Tuning a nanobody against LexA

The target was the transcriptional repressor LexA from Eubacteriales.

Target sequence: MSSIGNKIVFSRNLRALMEARGKDRKQVCKDLGFKYTTFTDWYNGNKYPRIDKIEMLADYFGVLKSDLIEDKTELPSNAILYNSSHKAPIIGSIPAGYPVLAFEDIEGYADIPYSDEENCFFLRVNGESMKNAGIHTGDLVLIRRQKCADDGQVVAARVNGDEATLKRYKRQGNSVLLLPENPDFEPRIVPVSDFENGDAEIIGIALEVRHTL

Starting nanobody, numbered sequentially along the chain: DVQLVESGGGLVQAGGSLRVSCAASGRTRSLVAMGWFRQAPGKEREFVAAIKAFNNKTYYADSVKGRFTISRDSAKNTVYLQMNSLKPEDTAVYYCAASKRLFVDDPSDEDEYNYWGQGTQVTVSS

A model of the two together, with the target as the first chain:
Amino acid sequence: MSSIGNKIVFSRNLRALMEARGKDRKQVCKDLGFKYTTFTDWYNGNKYPRIDKIEMLADYFGVLKSDLIEDKTELPSNAILYNSSHKAPIIGSIPAGYPVLAFEDIEGYADIPYSDEENCFFLRVNGESMKNAGIHTGDLVLIRRQKCADDGQVVAARVNGDEATLKRYKRQGNSVLLLPENPDFEPRIVPVSDFENGDAEIIGIALEVRHTL
Amino acid sequence: DVQLVESGGGLVQAGGSLRVSCAASGRTRSLVAMGWFRQAPGKEREFVAAIKAFNNKTYYADSVKGRFTISRDSAKNTVYLQMNSLKPEDTAVYYCAASKRLFVDDPSDEDEYNYWGQGTQVTVSS
């Protein structure tokens, strides 16, 4: 459904951009040479500006005209907007490859309750090696980036350039045990020296599991 | 793999504005961050601005802060640099860069970026 020419959509987008940029109506009018009363009509959704004014606003805010004109939300009119400022990307795997940590595609983003968003990502679980920890295929596991772990933590780890997997961490002398939580899967015994030389890597620790019904 | 194509460069008078864009094609879903660097004649390439995909956090060099705005259109895999209040010292070749590293700890560090465009010339005349 087209929202082009909808003065309510324009007002909503304009207000959102002004708030994000820390601009009030007086400042925008001063910077662009608009009459305050005319701009206020656009701001309040009483009028729709001509296209040349939309172009001036788009250039001013560093956005496309479509970011002002089009309804990018599918919210009903009576919805209460949840404003979460913290999100983390969802990835399907951490691909094989040494030593660069990379992923092929972001599947989406999910809200997190932490301000530490730049160190967080969700890993989509593929497999049942952590079944007895309550982690199943299709679950999202929130990982916080960290190169070290304590005994008993669930980690995302990479060994010998393989794709990263989830395991229970345990240090035992000069070795790290990467333990599945499923007796059908074998543990990995990894020398500490492999972590020191980059043949093995702790990518991060698991903070939570999300299961969608 | 990933290709970056800059456009929108040109000649502009001091105090004017210009918008450059960088379109990414190929395996673009892996891109975590995109940014702009610039190189003036006889100078080292320097950081201008960057944006991270998952939180839209933006970063700017001090020399452009308040005058330049970086933005991203995720549907088109395109990043824009709106350059306002241009000065002759902004004259440079502007390079688009992109990263597929899971973490980009220093967006101003060239070594964080895996892909580079060919550059677009911006010339600011007095």

All structures and binding effects here were predicted by computer rather than measured.

Step 1 introduced L31I, F54Q and F103W into the binder, and predicted binding weakened. Binder L31 had made no steady contact, but F54 had rested against target P89, Y109 and E118, and binder F103 against target L101, E118, N119, F121 and R145. The variant could not be placed reliably on LexA, and no single swap could be blamed. The starting design remained the running best.

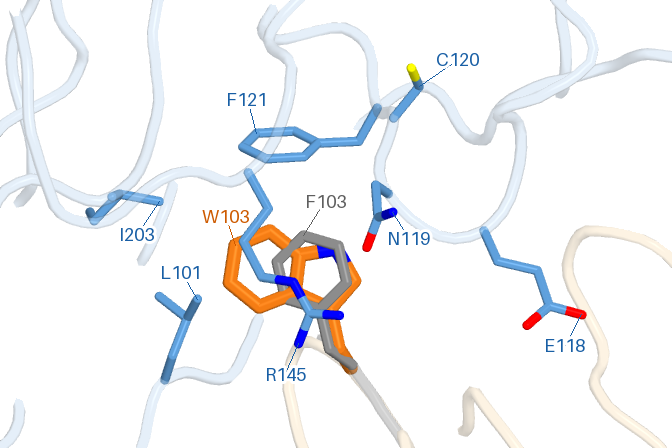
F103W overlaid on the earlier pose near target N119, F121 and R145, with the old side chain gray, the new one orange and target residues blue. These views use one predicted model apiece and draw its polar contacts as dashes; the description keeps to bonds found in a majority of the models.

In step 2, with the running best as the baseline, S30V lowered predicted affinity. Binder S30, in the CDR1 loop, had only grazed target F103, E104 and D105. A branched, greasy valine may have suited that acidic stretch less than a polar side chain did, but there was no trustworthy pose to confirm it.

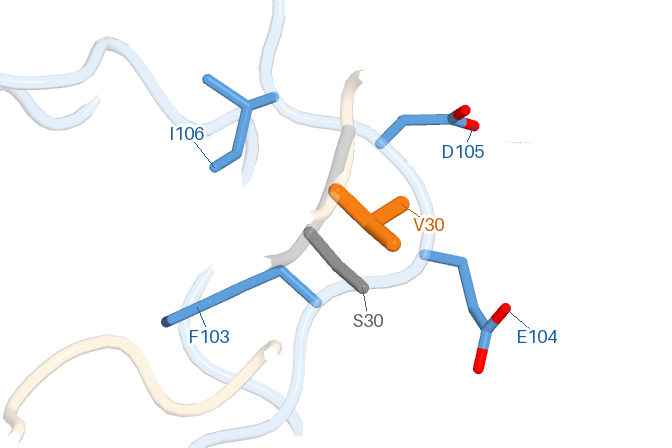
S30V beside target F103, E104, D105 and I106.

The F54Y form in step 3 was predicted to perform worse than the running best. The swap added just a hydroxyl to the CDR2 ring that lay against target P89, Y109 and E118. Perhaps the site could not accommodate a longer rigid side chain, though the tyrosine's position was uncertain.

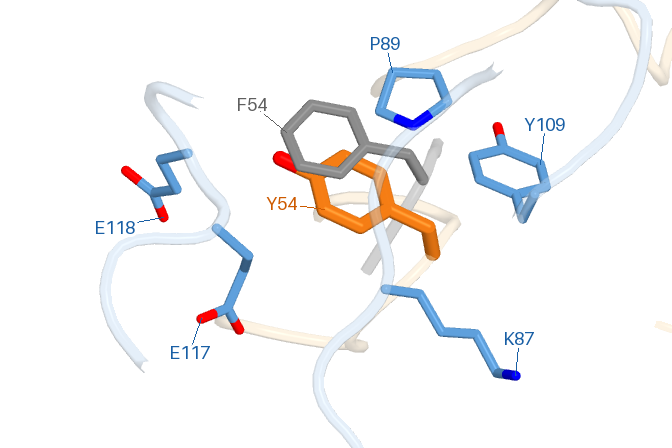
F54Y with target P89, Y109, E117 and E118.

For the F103W variant in step 4, the modeled interface bound worse. This CDR3 phenylalanine had nestled against target L101, F121, R145 and their neighbors, and with tryptophan no convincing complex emerged. The larger ring was plausibly hard to fit into the interface as it then stood.

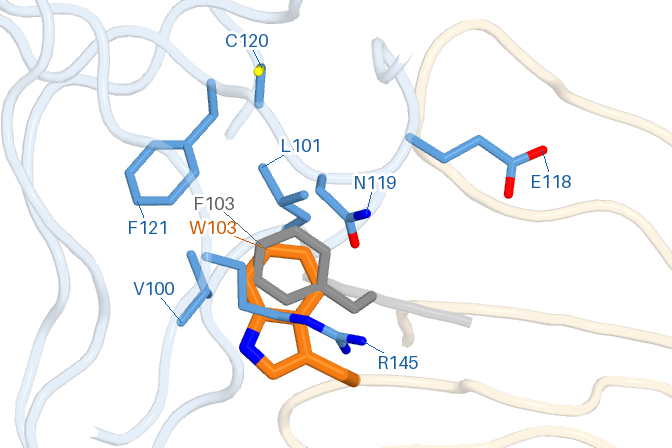
Binder F103W among target L101, N119, F121 and R145.

Modeling in step 5 suggested that S30Q, L102M and F103W together loosened binding. Binder L102 had formed a backbone hydrogen bond with target L101 while its side chain sat against the hydrophobic target residues L101, F103 and F121. The new contacts were unresolved. Since F103W had already hurt alone, the result said little about the other two swaps.

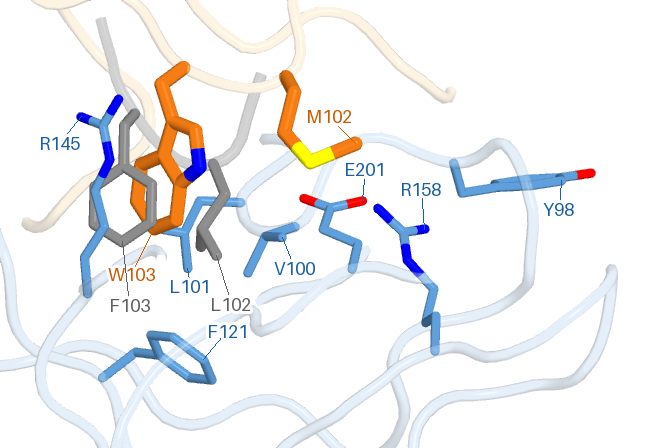
Binder F103W and L102M with target V100, L101, F121 and R145.

Step 6 tried D105E, and the predicted outcome was a loss of affinity. Binder D105, in CDR3, had formed a salt bridge with target R145. Glutamate kept the charge but added a carbon, and the variant had no dependable pose, suggesting that reach mattered here as well as charge.

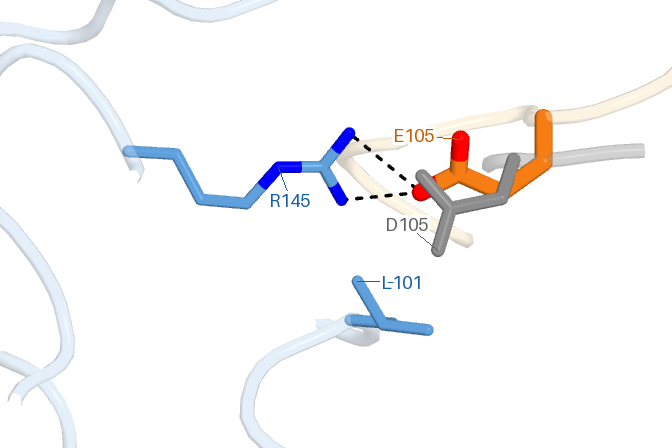
Binder D105E near target L101 and R145.

When K100N was introduced in step 7, predicted binding improved. The CDR3 lysine had leaned on target A102, whereas asparagine lightly brushed target L101, A102 and F103. Those faint contacts did not explain the gain, though removing a long, charged side chain from beside a nonpolar stretch may have helped. This variant became the running best.

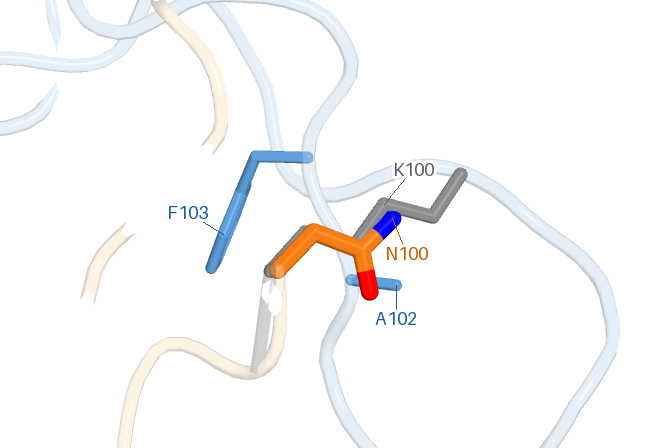
K100N beside target A102 and F103, with the old binder overlaid on the new pose.

From that baseline, step 8 combined R29M, S30Q and F54Q, which raised predicted affinity. Binder F54 had been lying against target P89, Y109, E117 and E118. Glutamine instead hydrogen-bonded to the backbone of target K87 and E117 while fitting against both and Y109, as a flexible amide can and a phenyl ring cannot. Elsewhere, binder R27 gained a salt bridge to target D105, and binder N55 a hydrogen bond to target E118.

The swapped CDR1 positions gave up contact. Binder R29 had hydrogen-bonded to the backbone of target I106 and E107, but methionine only skimmed target D105 and I106. Binder Q30 touched target E104 more lightly than serine had. Q54 therefore looked the likeliest contributor, although it was not tested alone. All three swaps were carried forward.

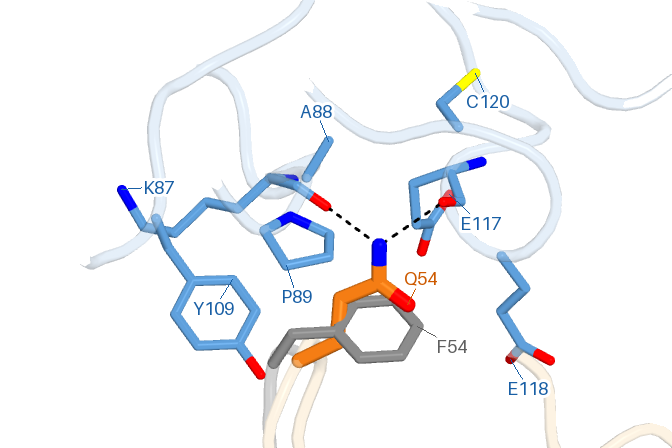
F54Q with target K87, Y109 and E117, the old binder overlaid on the new pose.

In step 9, the L102M form was computed to perform better than the running best. Methionine preserved the backbone hydrogen bond to target L101 and the packing against target L101, F103 and F121, while trading target I91 for I94 and A102. Its longer, unbranched chain probably followed this hydrophobic surface more comfortably. The swap was kept.

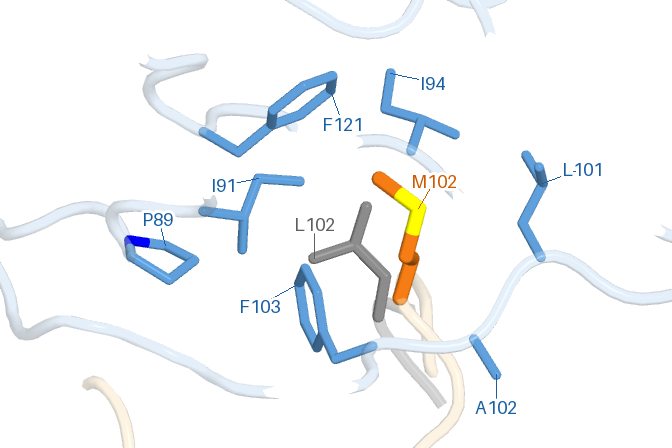
L102M among target I91, I94, L101, F103 and F121.

For step 10's variant, carrying M29R, Q30S and Q54Y, the modeled interface bound worse. Binder positions 29 and 30 made only glancing contacts before and after. Tyrosine at 54 lay against target Y109, E117 and E118 but lacked glutamine's hydrogen bonds to the target backbone. The pose also shifted, and binder N55 lost its hydrogen bond to target E118, although it gained packing against E117. The lost polar contacts were a plausible cause, and none of the swaps was kept.

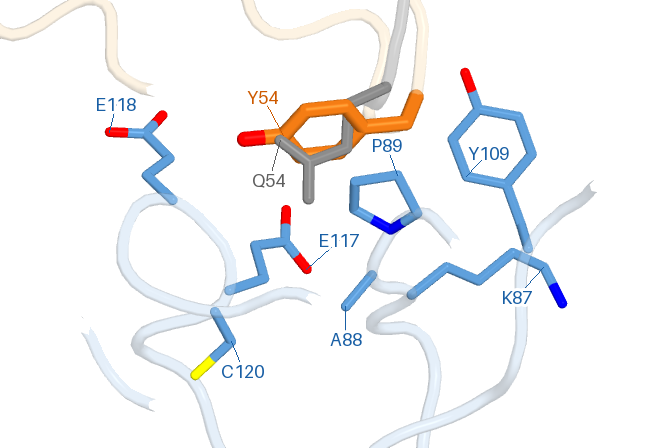
Q54Y near target K87, Y109, E117 and E118.

Modeling in step 11 indicated that M29R, K52R and F103W greatly loosened binding. Binder M29 had hardly reached target I106, but K52 in CDR2 had formed a salt bridge with target E118, and binder F103 had sat against target N119, F121 and R145. Arginine's broader tip may have disturbed the salt bridge, but without a reliable pose its effect could not be separated from the others.

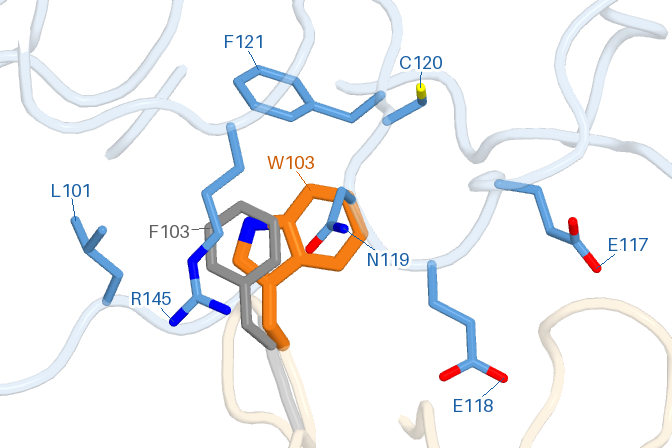
Binder F103W overlaid on the earlier pose near target E118, N119, F121 and R145.

Step 12 brought A53P, N100H and F103I, and the prediction was a large loss of affinity. In the running best, binder A53 grazed target Y109, and binder N100 shared a backbone hydrogen bond with target F103. Proline could have distorted CDR2, histidine could have crowded that backbone pairing, and isoleucine removed the aromatic ring beside target F121. No credible complex was available to distinguish these possibilities.

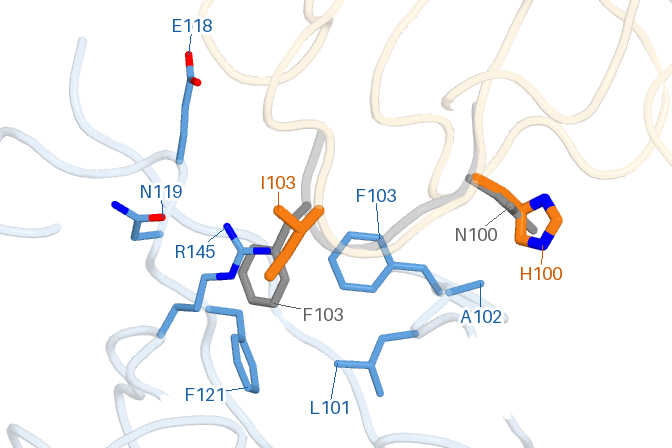
Binder F103I and N100H overlaid on the earlier pose, with target A102, F103, F121 and R145.

When K52Y was introduced in step 13, predicted binding weakened sharply. Lysine had both packed against target E118 and paired with its negative charge. Tyrosine was bulky and neutral, and the variant could not be positioned with confidence. This lone swap pointed to the lysine's salt bridge as an important anchor.

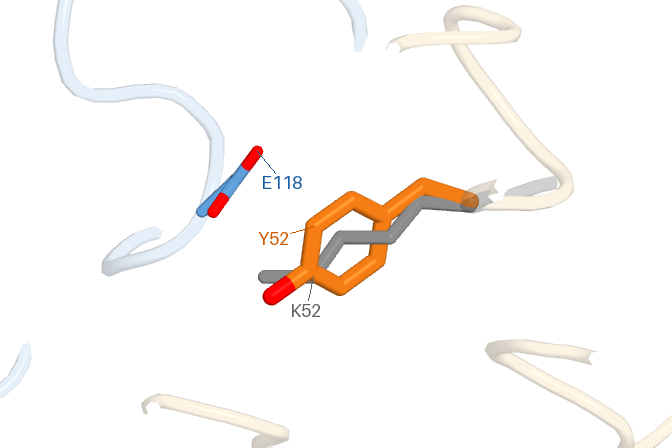
K52Y overlaid on the earlier pose beside target E118.

With the step 9 design still the baseline, M29R, L31I and A53W raised predicted affinity in step 14. Where methionine had merely brushed target I106, the restored arginine hydrogen-bonded to that residue's backbone and formed a salt bridge with target D105. Binder I31 picked up a faint touch on target I106, and W53, like alanine before it, only grazed target Y109. Arginine offered the clearest explanation, yet it had not made these bonds in step 10, so its neighbors may have mattered. All three swaps joined the running best.

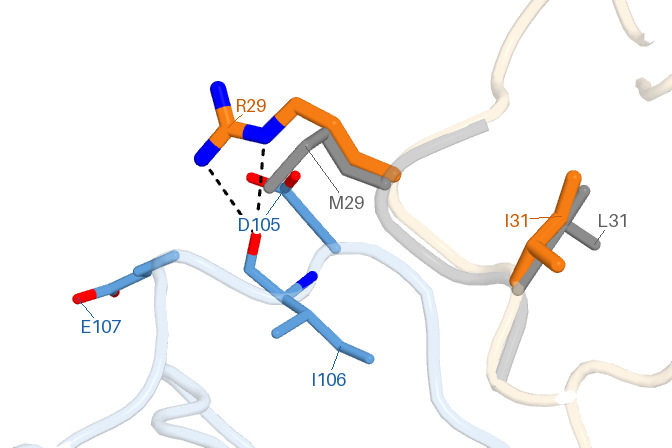
M29R and L31I with target D105, I106 and E107, the old binder overlaid on the new pose.

In step 15, the F103W form was predicted to perform on a par with the running best. Tryptophan met target N119, F121 and R145 just as phenylalanine had. Compared with step 4, the remodeled interface apparently tolerated the larger ring but gained nothing from it, so phenylalanine stayed.

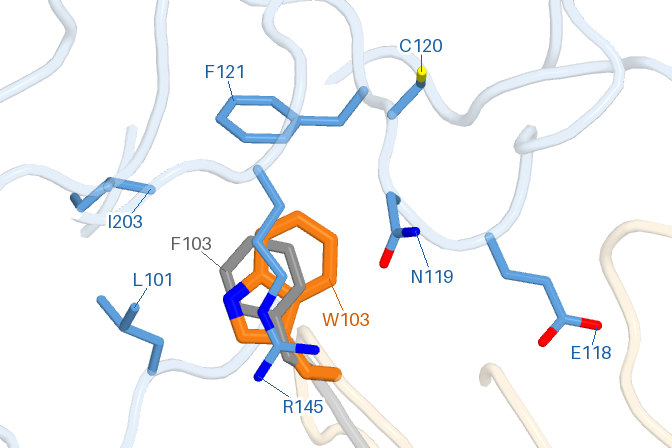
Binder F103W with target N119, F121 and R145.

The overall best was the step 14 design, which carried S30Q, L31I, A53W, F54Q, K100N and L102M. It was predicted to bind far better than the start, with a confidently modeled interface.

Final sequence: DVQLVESGGGLVQAGGSLRVSCAASGRTRQIVAMGWFRQAPGKEREFVAAIKWQNNKTYYADSVKGRFTISRDSAKNTVYLQMNSLKPEDTAVYYCAASNRMFVDDPSDEDEYNYWGQGTQVTVSS

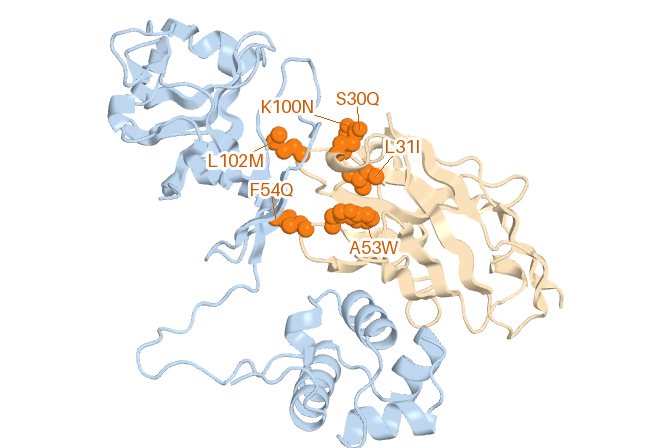
The final complex, with LexA pale blue, the binder pale orange and side chains that differ from the start as orange spheres.

The predictions favored a binder that combined a hydrophobic CDR3 with well-placed charges. Flexible M102 suited the target patch of I94, L101, F103 and F121, while an aromatic ring at binder position 103 covered target N119, F121 and R145. Asparagine was preferred to lysine at binder position 100, and both N100 and M102 paired with the target backbone. Binder R29, K52 and D105 met opposite charges on target D105, E118 and R145, respectively. In CDR2, the amides of Q54 and N55 supplied hydrogen bonds around target K87, E117 and E118.

The predictions argued against tyrosine at binder positions 52 and 54, valine at 30 and glutamate at 105, and tryptophan at 103 was neutral at best. Binder Q30, I31 and W53 arrived only alongside other swaps and made limited contact, so their individual value remained uncertain.